The target is methylated-DNA--[protein]-cysteine S-methyltransferase from Ideonella livida, possibly a single domain of it.

Target sequence: MDAPLCALVLVVDTRDGRLRHVYVPGQRHAPVVEAVTEVPPTHPALQPAVAAVQAWWSGRGATDADPRLSTVGTPLQQAVWQALRAIPPGQTRTYGDVAAAVGRPRAVRAVAQAVARNPWLLLVPCHRVVGQDGTLTGFAAGLPLKQALLDWEGLPPG

Starting minibinder sequence: SRLPAGGRRLRVVIDPEASLDSTEEEVREEISRRLKKSGLFPDPRELEEFVDRYVRVWRRAKRQ

Every structure and effect described here is computed, with predicted complexes judged at their binding interface, and none is measured.

The first variant carries S19D, in a binder loop where Ser19 has no steady contact with the target. Predicted binding goes down relative to the starting sequence, which remains the working design. The variant cannot be placed on the target with confidence. Aspartate adds a negative charge and might alter the loop's shape, but the contacts do not explain the loss.

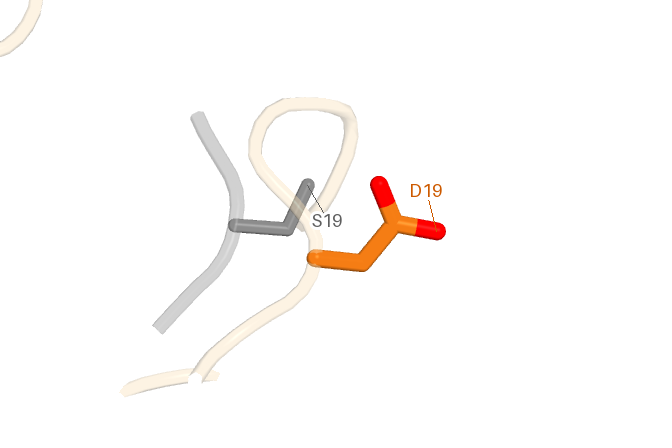
Close-up of S19D, with no target residue near enough to draw; in the close-ups, the old side chain is gray, the new one orange and target residues blue. In every panel, a dashed line is a polar contact in that particular model; the text follows the consensus of the predictions, so the two can differ.

L20Q changes the neighboring loop residue, Leu20, which rests against Asp2 of the target. The mutation is a predicted loss for binding and is set aside. No reliable bound arrangement emerges. Glutamine is similar to leucine in size but ends in a polar amide, so the loop may need a nonpolar side chain where it meets the start of the target chain.

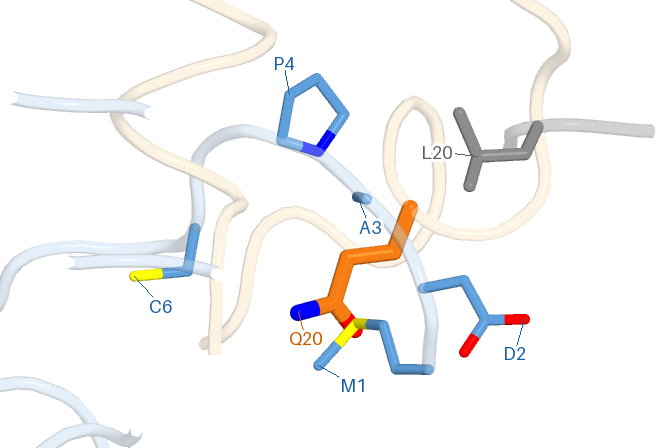
Close-up of L20Q with target residues Met1, Asp2, Ala3, Pro4 and Cys6.

R11I and P16E arrive together. Arg11, in the binder's first strand, lies against target Val9, Val36 and Glu38, forms a salt bridge with Glu38, and makes backbone hydrogen bonds with Thr37 and Val39. The binder's Pro16, in a loop, only grazes target Leu5, Cys6 and Ala7. Following these mutations, the target is expected to be bound worse than by the working design, so neither is kept. The variant's position is uncertain. Isoleucine cannot form the salt bridge, and glutamate puts a charge beside largely nonpolar residues; either could be responsible.

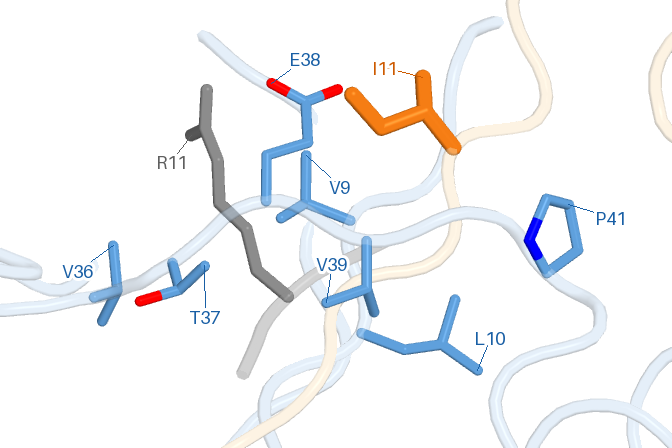
Close-up of R11I with target residues including Val9, Val36, Thr37, Glu38 and Val39.

W58T alters the binder's second helix, where Trp58 leans on target Pro4. Against the working design, the prediction comes out worse, and Trp58 stays. The complex is no longer modelled convincingly. Proline rings often stack well on aromatic faces, and a small threonine probably cannot replace the broad surface of tryptophan.

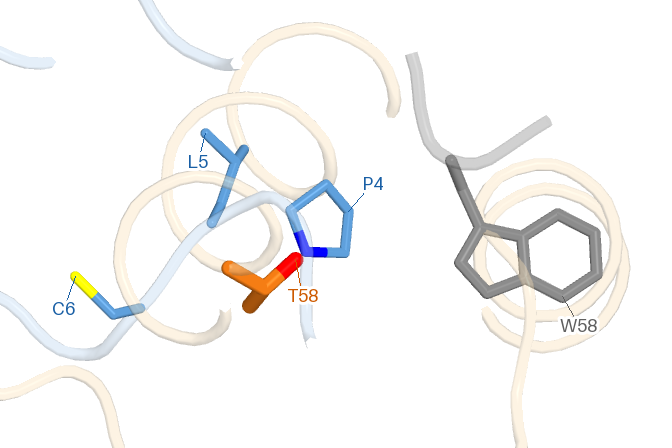
Close-up of W58T with target residues Pro4, Leu5 and Cys6.

A18R replaces Ala18, a binder loop residue that just brushes target Ala3. Once A18R is in the sequence, affinity is predicted to be lower, and the mutation is dropped. There is no trustworthy placement to inspect, and so light an original contact explains little. A long, charged arginine may simply suit this loop less well than a methyl group does.

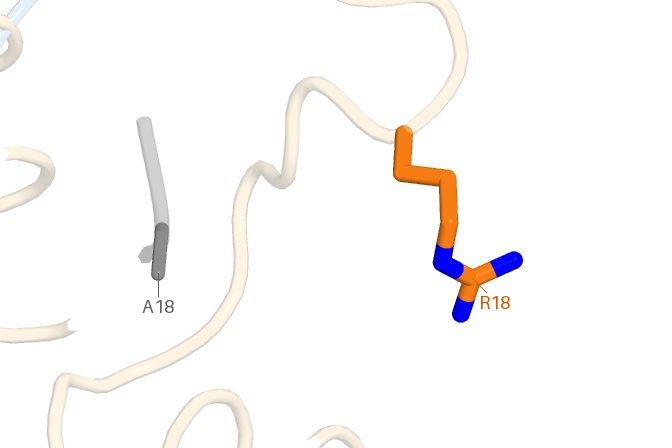
Close-up of A18R, with no target residue near enough to draw.

G6S adds a small polar side chain at the binder's Gly6, a loop position with no lasting target contact. Predicted binding stays about level, and the working design is unchanged. Ser6 finds no steady partner either. Nearby, binder Arg9 gains a salt bridge with target Asp13 but also comes close to the like-charged target Arg15, and the two effects may offset each other.

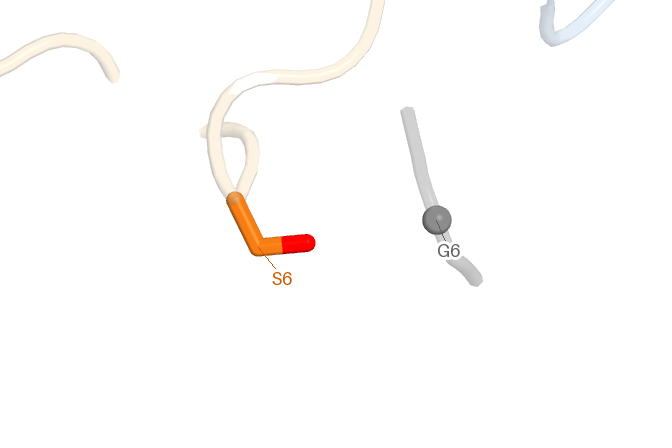
Close-up of G6S, with no target residue near enough to draw.

R53Y changes Arg53 in the binder's second helix. This arginine lies along target Trp152 and Leu155 and hydrogen-bonds to the backbone of Trp152, Leu155 and Pro156. The mutation is a computed loss for binding and is not retained. Its bound geometry is unresolved. Arginine can donate hydrogen bonds to several carbonyls at once, which suits the end of a target helix, and tyrosine's single hydroxyl is unlikely to do the same job.

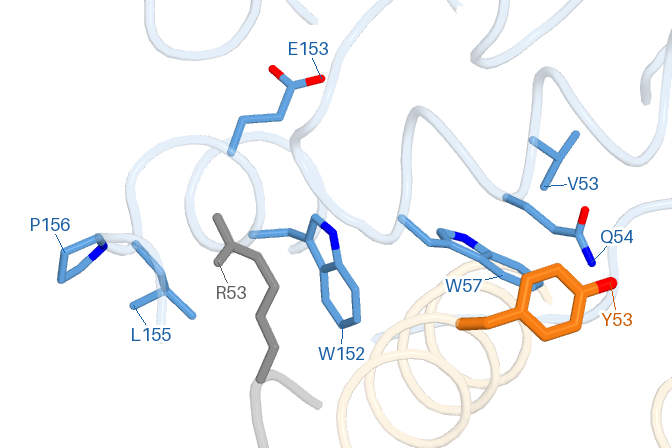
Close-up of R53Y with target residues including Trp57, Trp152, Leu155 and Pro156.

The next variant combines G7K and W58F. The binder's Gly7, in a loop, makes only glancing contact with target Thr14 and Thr37, while its Trp58 sits against target Pro4. With both mutations, the target is predicted to be held less well than by the working design, and both are discarded. The variant has no well-defined place on the target. Lysine restricts a backbone that glycine leaves flexible, and phenylalanine offers a smaller ring system than tryptophan. The result fits a need for tryptophan at position 58, but the two effects cannot be separated.

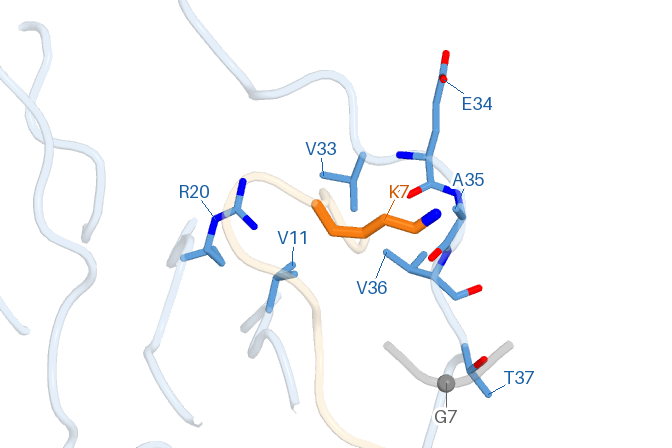
Close-up of G7K with target residues including Arg20, Glu34, Ala35 and Thr37.

Y54V acts on the binder's second helix, where Tyr54 touches target Leu5. The variant is computed to bind worse than the working design, which keeps its tyrosine. No dependable model of the complex results. Valine is hydrophobic, but it lacks the flat aromatic ring that probably lets tyrosine cover the leucine.

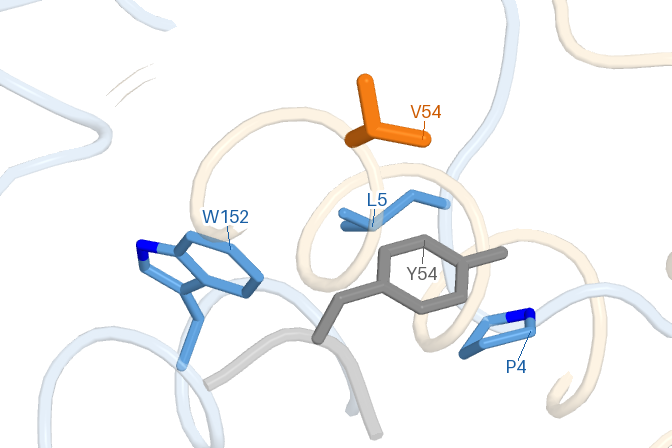
Close-up of Y54V with target residues Pro4, Leu5 and Trp152.

L20E returns to the binder's Leu20, beside target Asp2. With glutamate in place, expected affinity is lower, so leucine remains. The binder's placement is again doubtful. Repulsion from Asp2 could contribute, but neutral glutamine also lowered predicted binding, so the simpler inference is that this position prefers a nonpolar side chain.

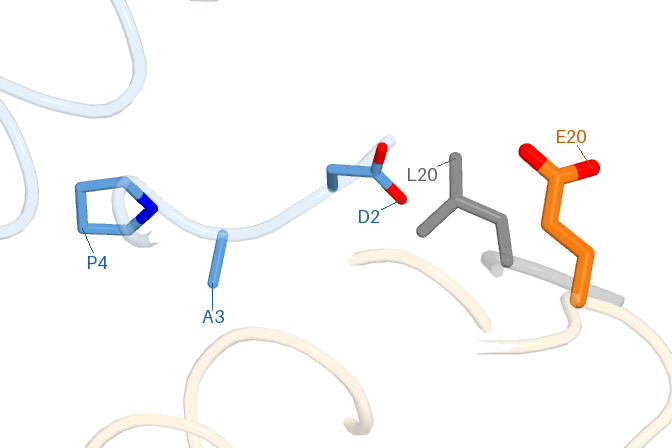
Close-up of L20E with target residues Asp2, Ala3 and Pro4.

V12A trims a side chain in the binder's first strand. Val12 pairs with target Leu10 through a backbone hydrogen bond and nestles against target Leu10, Pro41 and Leu46. Predicted binding goes up by a large margin, and this variant becomes the working design. Ala12 keeps the hydrogen bond and the contacts with Pro41 and Leu46, while trading its packing against Leu10 for target Val39. Along the chain, binder Arg8 and Arg9 gain backbone hydrogen bonds with target Ala35, and Arg9 forms a salt bridge with target Asp13.

The smaller side chain probably lets the strand settle more closely between the target strands on either side. That salt bridge also appeared with G6S without a net benefit, so the fit and the added backbone pairing are the likelier explanation.

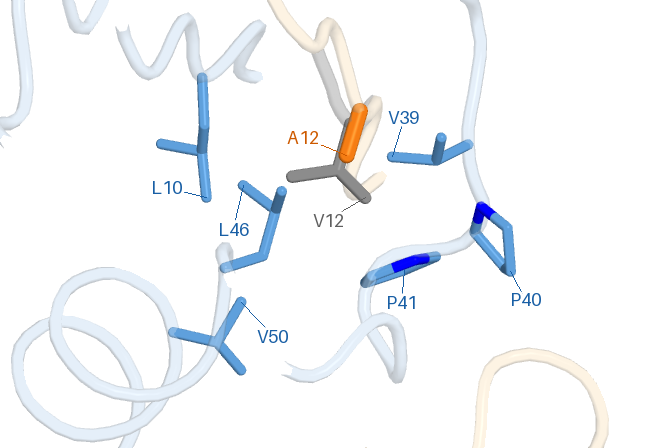
Close-up of V12A with target residues including Leu10, Val39, Pro41 and Leu46.

Y54M, made on this new background, revisits the binder's Tyr54 and its contact with target Leu5. The mutation is a large predicted loss for binding and is left behind. The variant cannot be positioned reliably. Methionine is longer and more flexible than valine, yet neither substitutes for tyrosine, which suggests that the ring or its hydroxyl matters beyond hydrophobicity alone.

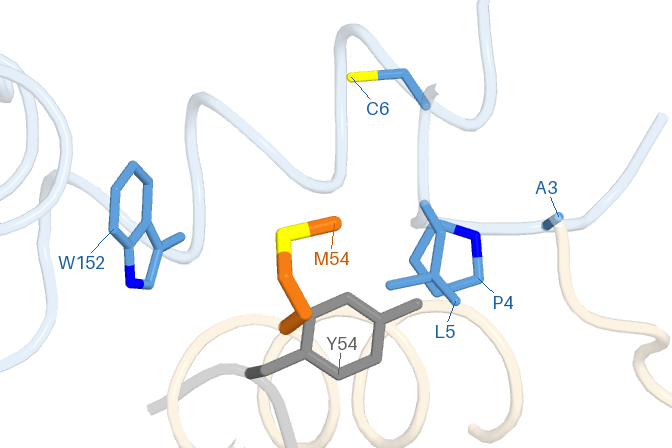
Close-up of Y54M with target residues including Pro4, Leu5 and Trp152.

I14L swaps one isomer for another in the binder's first strand. In the working design, Ile14 shares a backbone hydrogen bond with target Leu8 and fits against target Leu10, Val53 and Trp57. Following I14L, the target is expected to be bound far worse, so isoleucine is retained. No credible bound structure is obtained. Isoleucine branches next to the backbone, which favors a strand, whereas leucine branches one carbon farther out. The loss may reflect a less stable strand, a poorer fit, or both.

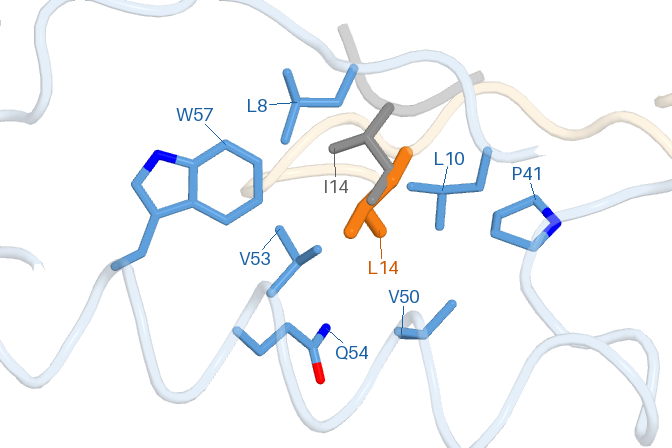
Close-up of I14L with target residues including Leu8, Leu10, Val53 and Trp57.

P16V changes the binder loop just after that strand, where Pro16 now sits against target Cys6. Compared with the working design, predicted binding is better, and P16V is carried forward alongside V12A. Val16 only skims target Leu5, Cys6 and Ala7, so its contacts do not account for the gain. Removing the proline ring may let the backbone leave the strand more comfortably. The earlier P16E also removed that ring, but it added a charge and came with R11I, so it does not test the idea cleanly.

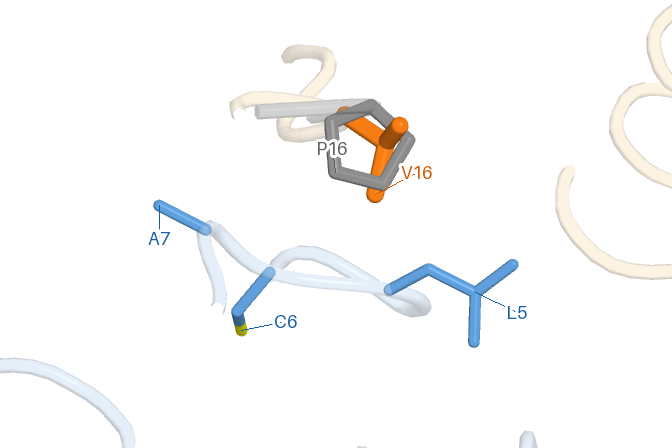
Close-up of P16V with target residues Leu5, Cys6 and Ala7.

L40S replaces Leu40, a binder loop residue that touches target Pro41 and hydrogen-bonds through its backbone to target Gln54. Once L40S is in the sequence, computed affinity is much lower, and the mutation is not adopted. Where the variant would sit is unclear. Serine could still make the backbone bond, so the likelier cost is the hydrophobic bulk that covers Pro41 and perhaps steadies the loop.

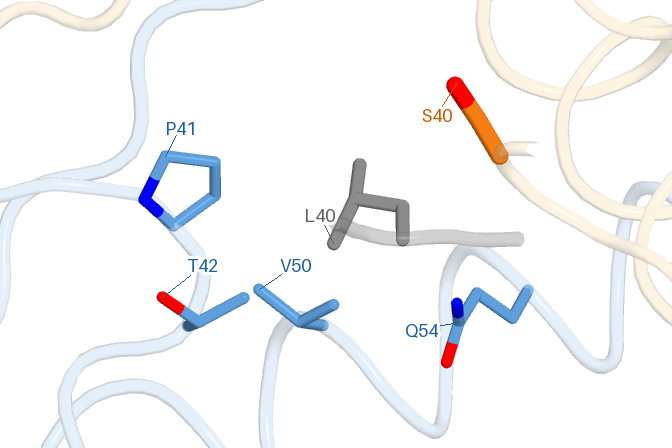
Close-up of L40S with target residues Pro41, Thr42, Val50 and Gln54.

R9F and L10I change adjacent residues in the binder's first strand. Arg9 touches target Val11, forms a salt bridge with Asp13 and a backbone hydrogen bond with Thr37, and lies near the like-charged Arg20. The binder's Leu10 pairs its backbone with target Val12 and contacts Thr14, Thr37, Val39 and Leu46. Predicted binding goes up, and both mutations enter the working design.

Phe9 lies against target Val11, Asp13 and Val33, with backbone hydrogen bonds to both Ala35 and Thr37. Ile10 keeps leucine's contacts except the one with Thr37. Binder Arg8 takes over the salt bridge to Asp13, and binder Arg11 gains a contact with target Val11. Phenylalanine may help by covering nonpolar surface and removing a positive charge near Arg20, and isoleucine by favoring the strand, but neither is tested alone.

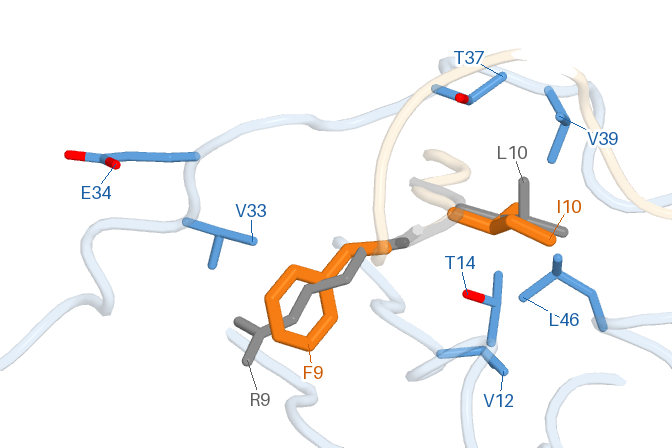
Close-up of R9F and L10I with target residues including Val12, Thr14, Val33, Thr37, Val39 and Leu46.

The best design overall carries R9F, L10I, V12A and P16V. It is predicted to bind far better than the starting design, and its interface is modelled with confidence.

Final sequence: SRLPAGGRFIRAVIDVEASLDSTEEEVREEISRRLKKSGLFPDPRELEEFVDRYVRVWRRAKRQ

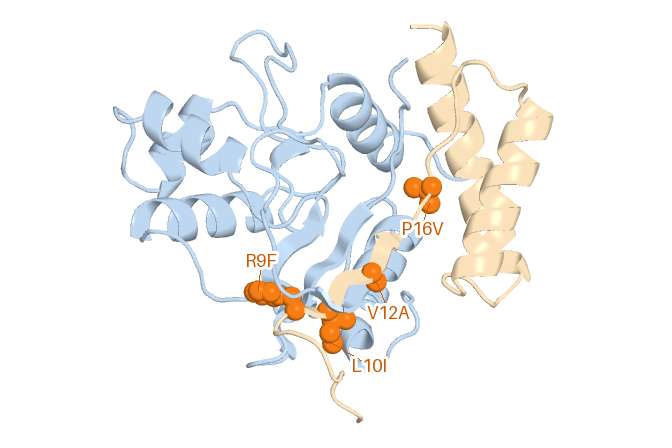
The final complex, with the target pale blue, the binder pale orange and the side chains that differ from the start shown as orange spheres.

The predictions favor a binder whose strand pairs with the target on both sides, along Leu8 to Thr14 and Ala35 to Val39. On that strand, they favor a small alanine at position 12 and isoleucine at 14, with phenylalanine at 9 and isoleucine at 10 supported as a pair. Binder Arg8 and Arg11 supply salt bridges to target Asp13 and Glu38, although neither arginine is tested alone.

In the binder's loops, valine is preferred to proline at 16, and leucine to the polar replacements tried at 20 and 40. The second helix appears to need Arg53 for the target backbone around Trp152 to Pro156, Tyr54 against target Leu5, and Trp58 against target Pro4. Binder Phe41, Phe50, Val57 and Arg60 also contact the target, but their preferences are untested.

The predictions argue against the extra bulk of valine at 12, leucine at 14, replacing the aromatic rings at 54 and 58, and the charges tried at 18 to 20, even where the original residue hardly meets the target.